User: The target is a TfoX/Sxy family protein from Eubacteriales.

Target sequence: MASSAEYVQFVCEQMRGAGEVTCRKMFGDYCLYCNGKVLGLVCDDVVYLKPTPTVQQRLPDAPRLPPYQGARPQVVLEELEDTDFLTQLIGDMWTELPFPKPKKAKRDAK

Starting minibinder: HPNLENMSPDELVKEAVKEAKSIVKEIKKSGDLSIDEKMKLVEDAIKMIIYIYVKAIEKRDEKLADEYEDYFMEAMMDVMEEFEKELQ

Modelled complex:
């Protein structure tokens, strides 16, 4: 199943207090970004966040499930109405996330 | 497929892109598949490629897999975007 563009836009709007929150189409679903780092995915209209220490601490009871068959597990985010909570959660988890790696990076070649 | 154990993570990304492009080429050539069927097959193939290649890194170093997963995903999204443009 796929995620609707309308739902993904709503998700981004609810998180916008944390920074520039955008989405990119990903094989029928969406990849969710804040300020150039990947936060997680939106698959089948469910928001999944990377299981950073902050996310696990703030959402200790949330399911940790693969967003799609074969994917590494992520944390389900159900609370989308409390924008102050989201701003703090996303802003704090952001410091724990990597930027996507540049394509040119060669490791220890001569 | 190639011996993934002996490839660096950067080499694995390049190989994944090459494999994805090869599969896209084969699927595009089919006269028997609708556009929707082609889209679904490419999506499924790309998800499988990500799984296989990230898993190869994860077996060596779980934190390194965390670093590269987004890179694989973005590289595959680029392949998918190019494919979608070619269907139009």
């Amino acid at each position: 199943m796929a995620s609707s563009a309308e739902y993904v836009q709503f998700v981004c709007e609810q998180m916008r207090g944390a920074g520039e929150v955008t989405c990119r189409k990903m094989f029928g679903d969406y990849c969710l970004y804040c300020n150039g780092k990947v936060l997680g995915l939106v698959c089948d209209d469910v928001v999944y966040l990377k299981p950073t220490p902050t996310v696990q601490q703030r959402l200790p009871d949330a399911p940790r499930l693969p967003p799609y068959q074969g994917a590494r597990p992520q944390v389900v985010l159900e609370e989308l109405e409390d924008t102050d909570f989201l701003t703090q959660l996303i802003g704090d988890m952001w410091t724990e996330l990597p930027f996507p790696k540049p394509k040119k990076a060669k490791r220890d070649a001569k | 497929h190639p011996n993934l154990e002996n490839m660096s993570p950067d080499e694995l990304v390049k190989e994944a892109v090459k494999e994805a492009k090869s599969i896209v080429k084969e699927i595009k050539k089919s006269g028997d598949l609708s556009i929707d069927e082609k889209m679904k097959l490419v999506e499924d193939a790309i998800k499988m490629i990500i799984y296989i290649y990230v898993k190869a890194i994860e077996k060596r170093d779980e934190k390194l897999a965390d670093e590269y997963e987004d890179y694989f995903m973005e590289a595959m999204m680029d392949v998918m975007e190019e494919f979608e443009k070619e269907l139009q």

Every structure and binding outcome here comes from prediction, with nothing measured.

In the first trial, what does E43→N + Y71→L + A75→K do to the binder?

Model: Predicted binding is essentially unchanged, so the starting design remains the incumbent. Binder N43 still touches target F27. The smaller L71 keeps target P102 and K103 but loses K101, and K75 finds no lasting partner. Binder Y68 also loses its hydrogen bond to K101, apparently at little net cost.

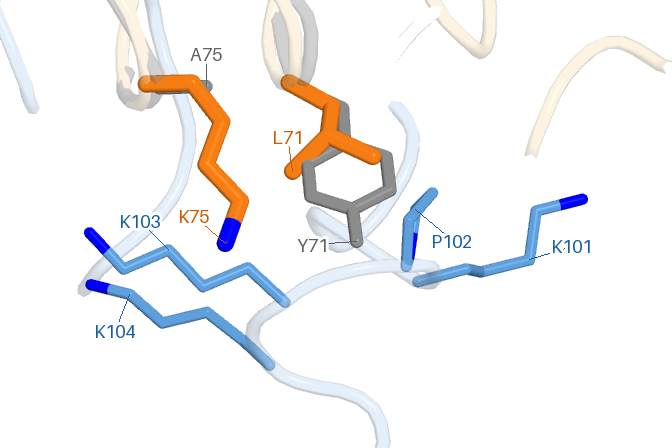
Y71→L and A75→K near target K101 to K104, with old side chains gray, new ones orange and target residues blue. These views use one predicted model apiece and draw its polar contacts as dashes; the text counts only contacts that most of the models share.

User: What about E43→L + D70→W + E81→Y?

Model: Predicted binding is much weaker. Binder L43 keeps its contact with target F27, but W70 and Y81 give up salt bridges to target K50 and R24. Binder M73 also loses target M26 and C31. Removing acids that face basic residues probably hurts, and the bulky tryptophan may disturb nearby packing.

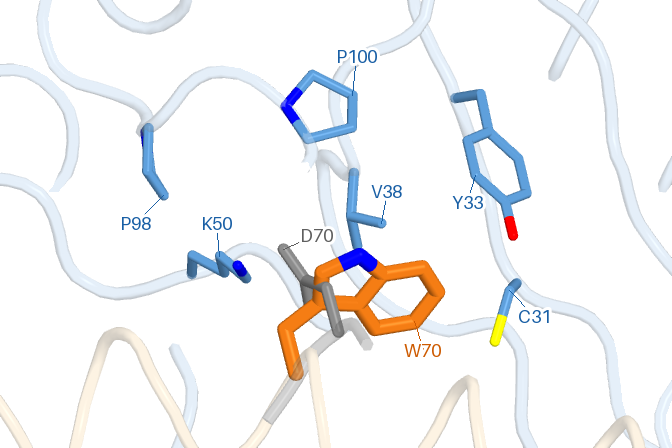
D70→W beside target V38, K50 and P100.

User: And K47→E + E58→W + E69→K + E81→L?

Model: This is predicted to impair binding severely, and the binder cannot be placed reliably enough to read new contacts. In the incumbent, K47 lies against target F27 and Y68, E58 and E69 pair with target R72, and E81 pairs with target R24. Losing those charge pairs together is a plausible cause.

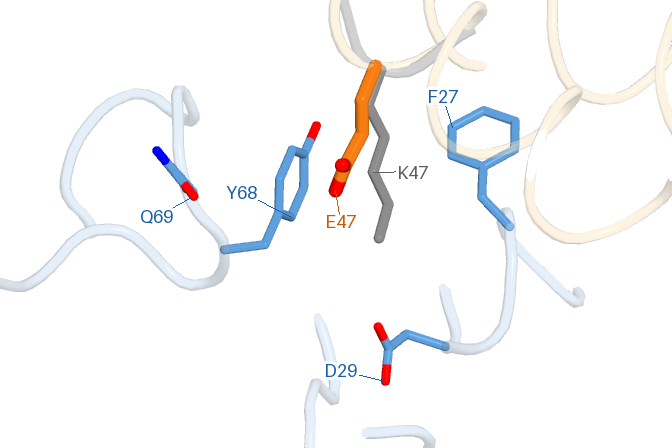
K47→E laid onto the incumbent's pose, near target F27, D29 and Y68.

User: How does D10→F + E43→Q + Y71→W + E74→K fare?

Model: The predicted effect is strongly negative. Binder E74 hydrogen-bonds to target Y33 and touches P100, whereas K74 loses both and brings a positive charge close to target R24, likely a repulsion. Binder Q43 keeps target F27, and F10 and W71 reach A105 in the target's tail, without rescuing the design.

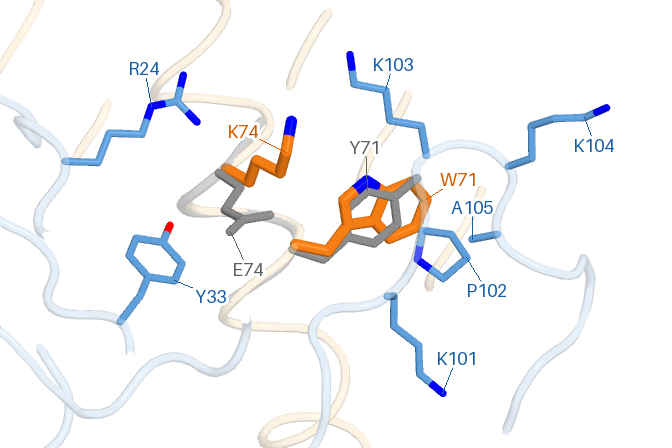
Y71→W and E74→K with target R24, Y33 and K101 to A105.

User: What happens with D10→Y + E69→S + Y71→W + E81→Q?

Model: Predicted binding is weaker. Binder S69 loses the salt bridge to target R72, and Q81 holds target R24 by only a hydrogen bond. Binder Y10 reaches target R107, while W71 keeps K101 and P102 but drops K103. Neutral polar groups seem poor substitutes for acids opposite these arginines.

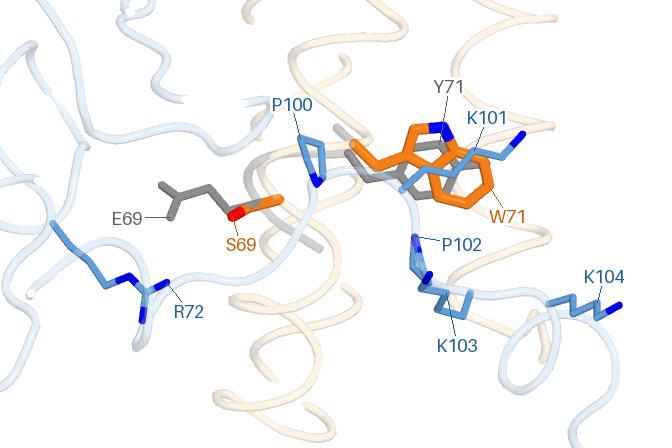
Y71→W and E69→S with target R72 and P100 to K104.

User: What does E67→N + E69→D + M73→Q give?

Model: It is predicted to weaken binding. Binder M73 nestles among target M26, C31, V38 and L41, a nonpolar patch that the polar Q73 only grazes. Binder D69 keeps its charge but seems too short to hold the bridge to target R72. Position 67 is peripheral before and after.

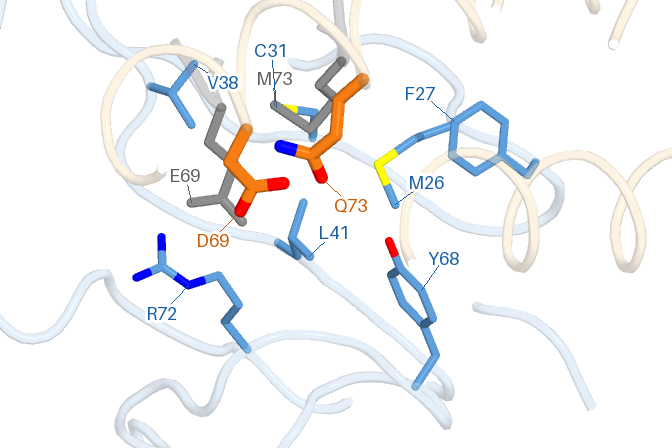
M73→Q and E69→D with target M26, C31, V38, L41 and R72.

User: And E43→M + M73→W + D78→Y?

Model: Predicted binding is far weaker, and the binder shifts on the target. Its W73 touches target M26 and Y68 but leaves C31, V38 and L41, suggesting the ring is too large for that site. Binder Y78 trades a salt bridge with target R24 for contacts along the tail. Although binder M43 adds target M26, binder K47 and I50 both lose target F27.

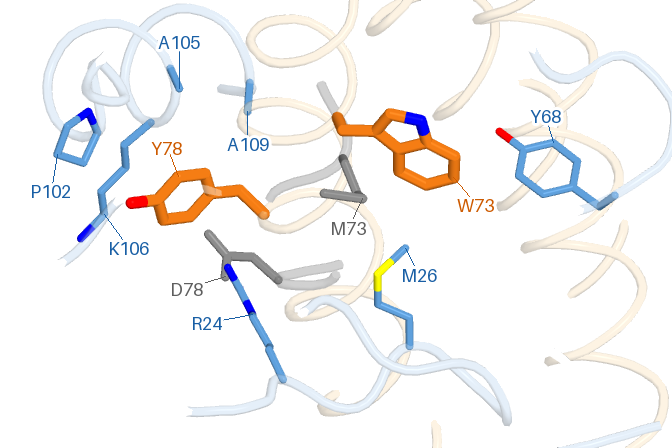
M73→W and D78→Y with target R24, M26, Y68 and A105.

User: What comes of I46→M + M73→L + A75→K?

Model: This is predicted to strengthen binding greatly, and it becomes the incumbent with all three edits. Binder L73 keeps target M26 and C31, exchanging V38 and L41 for F27. Binder M46 touches F27 as isoleucine did, and K75 has no stable contact. A better nonpolar fit around F27 is plausible, but the contacts do not explain so large a gain or single out an edit.

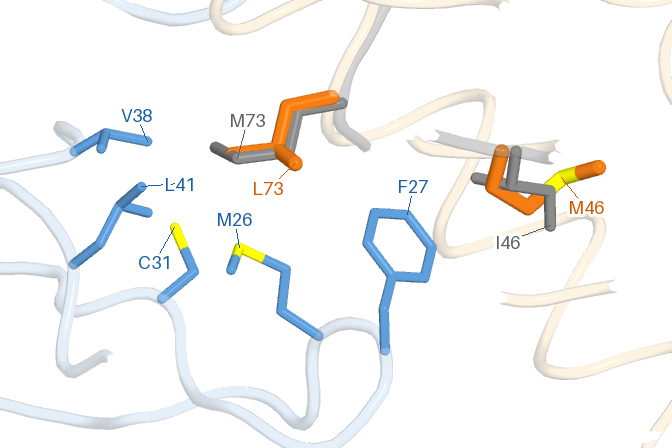
M73→L and I46→M with target M26, F27, C31, V38 and L41.

User: From there, what about I50→L + E69→R + Y71→L?

Model: The predicted effect is sharply negative. In the incumbent, E69 bridges target K50 and R72, and R69 instead sets a like charge beside R72. Binder L50 only brushes target F27, and L71 loses a hydrogen bond to the backbone of target P102. Since Y71→L appeared in the neutral first trial, the other edits are likelier causes.

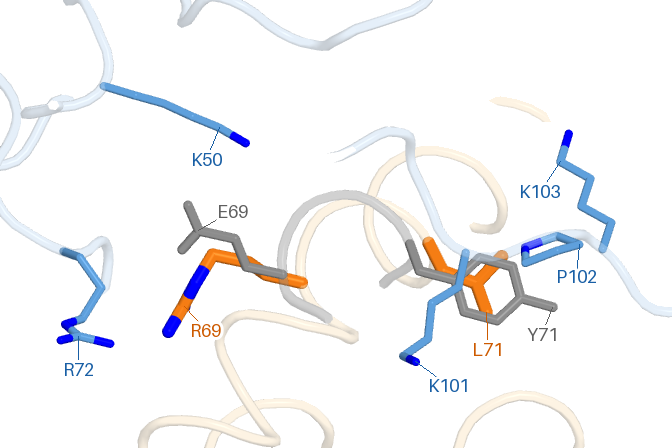
Y71→L and E69→R with target K50, R72 and K101 to K103.

User: How about N3→D + E43→Y + I50→T + K75→E?

Model: It is predicted to impair binding. Binder Y43 touches target G28 as well as F27, but the smaller, more polar T50 loses F27, and binder L73 loses target C31. Positions 3 and 75 have no lasting contacts either way. Thinner nonpolar packing may account for the decline.

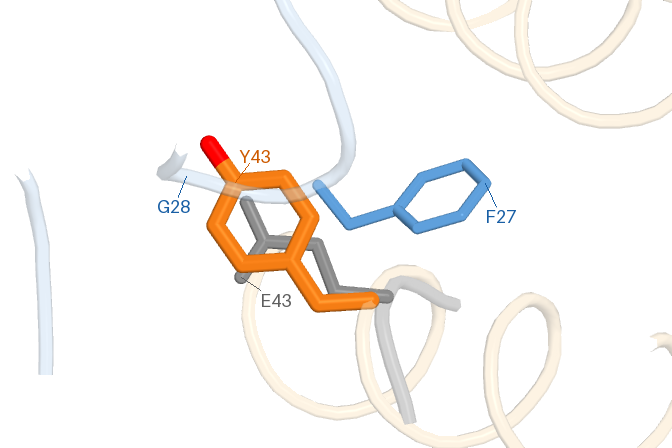
E43→Y beside target F27 and G28.

User: And I50→T + Y51→Q + E58→I + L73→V?

Model: Predicted binding is much weaker. Binder T50 moves from target F27 to Y68, and the shorter V73 keeps only target M26, so both leave F27. Binder I58 touches target R72 but cannot form a salt bridge, while Q51 exchanges target G70 for Y68 and Q69. The loss of both packing and charge pairing probably contributes.

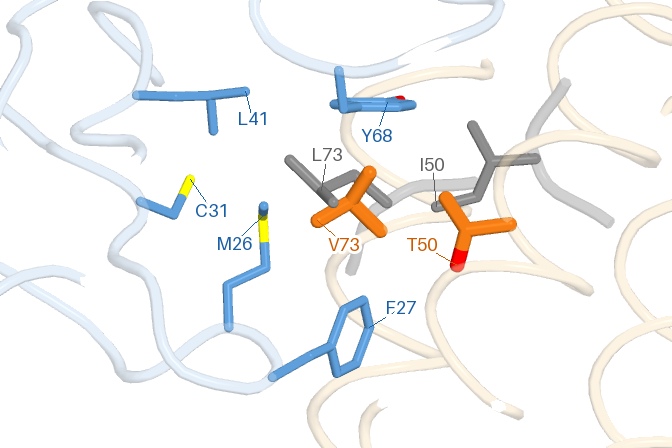
L73→V and I50→T with target M26, F27, C31 and Y68.

User: What does Y51→F + A65→R + D70→A do?

Model: It is predicted to weaken binding substantially. Binder A70 loses the salt bridge to target K50 and the contacts with V38 and P100, and F51 loses target G70. Binder R65 puts a positive charge against target R72, whose bridge to binder E69 disappears. Both charge changes appear ill suited to this basic surface.

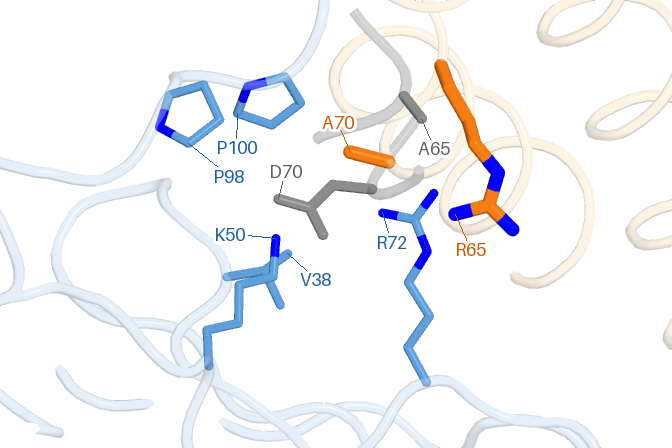
D70→A and A65→R with target V38, K50, R72 and P100.

User: What is the outcome of K14→D + Y51→A + Y71→L + M76→L?

Model: Predicted binding is stronger, and this becomes the incumbent, carrying all four edits. Binder A51 still touches target G70, L76 keeps F27, and L71 lies against K101 and K103, while D14 stays off the interface. Elsewhere, binder K47 gains a salt bridge to target D29, and binder V54 and E58 settle against target R72, though binder L73 loses F27. A smaller residue at 51 may allow a closer approach, but no edit is isolated.

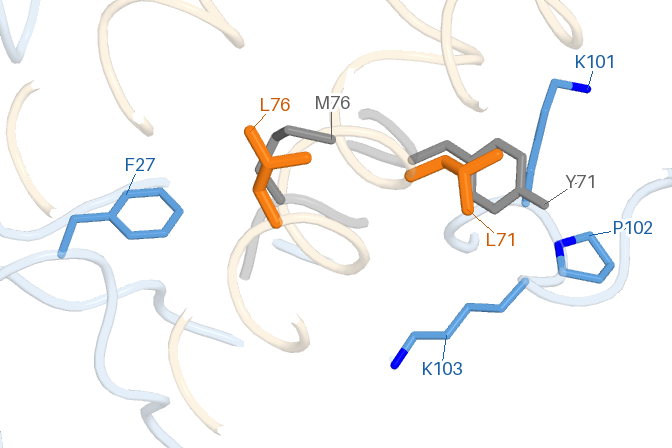
Y71→L and M76→L with target F27 and K101 to K103.

User: What about A65→V + E81→D + E84→H?

Model: The predicted effect is negative. Binder D81 retains the salt bridge to target R24, and H84 loses only a marginal contact with target K25. Binder V65 now touches target R72, while binder E58 loses its bridge to that arginine. The valine may be getting in the way.

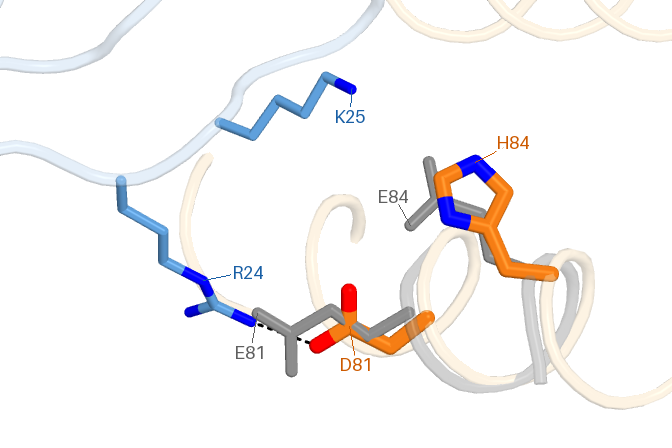
E81→D and E84→H near target R24 and K25.

User: And D10→S + D70→I + L76→V + E81→I?

Model: Predicted binding is far weaker. Binder I70 touches target C31 and V38 but cannot pair with K50, and I81 loses target R24. Binder V76 keeps target F27, and S10 makes no lasting contact. Binder E74 also loses its packing against target Y33 and P100. Nonpolar contact seems not to repay the missing salt bridges.

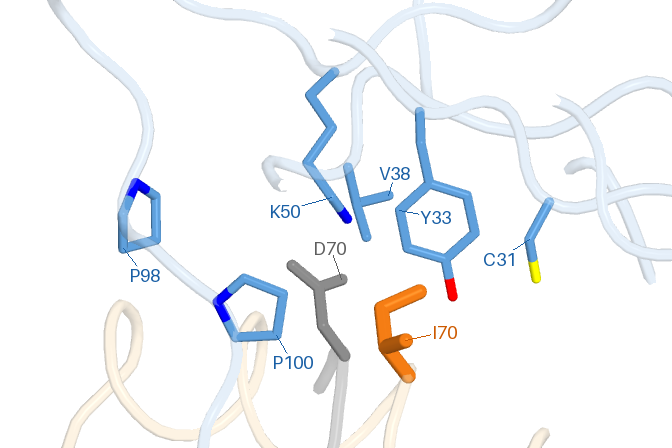
D70→I among target C31, V38, K50 and P100.

User: How does E43→F + E69→M + D70→E fare?

Model: It is predicted to impair binding greatly. Binder E70 keeps the charge but leaves target K50 and V38 for R24 and Y33, suggesting that length matters here. Binder M69 loses the salt bridge to target R72, and F43 adds target G28 without offsetting the losses.

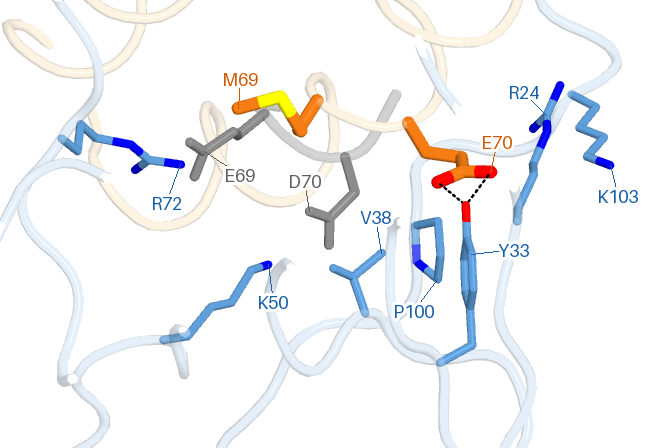
D70→E and E69→M with target R24, Y33, K50 and R72.

User: Which design is best overall?

Model: The design from trial 13, with K14→D + I46→M + Y51→A + Y71→L + M73→L + A75→K + M76→L relative to the start. Its predicted binding is much stronger than the starting design's, and its interface is modelled with confidence.

Final sequence: HPNLENMSPDELVDEAVKEAKSIVKEIKKSGDLSIDEKMKLVEDAMKMIIAIYVKAIEKRDEKLADEYEDLFLEKLMDVMEEFEKELQ

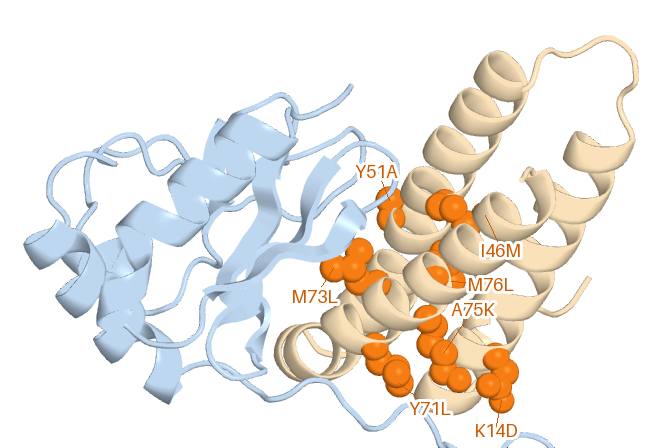
The final complex, with the target pale blue, the binder pale orange and side chains that differ from the start as orange spheres.

User: What does this target want from a binder?

Model: The predictions favor a nonpolar center bordered by well-placed acids, though edits always came in groups, so each preference is an inference. Binder M46, I50, L76, M77 and M80 surround target F27, and L73 meets target M26 and C31. Position 73 seems to suit a medium-sized, nonpolar side chain, since glutamine, tryptophan and valine all appear in designs with weaker predicted binding.

Around that center, binder E58, D66 and E69 pair with target R72, D70 with K50, and D78 and E81 with R24. Binder E74 hydrogen-bonds to target Y33, and binder K47 pairs with target D29. Alanine at 51 and leucine at 71 are accommodated, and binder K75 ends up hydrogen-bonded to the backbone of target K103.

The predictions argue against placing positive charges near target R24 or R72, neutralizing the bridging acids, changing the length of binder E69 or D70, replacing binder I50 with leucine or threonine, and giving up central contacts to reach the target's tail.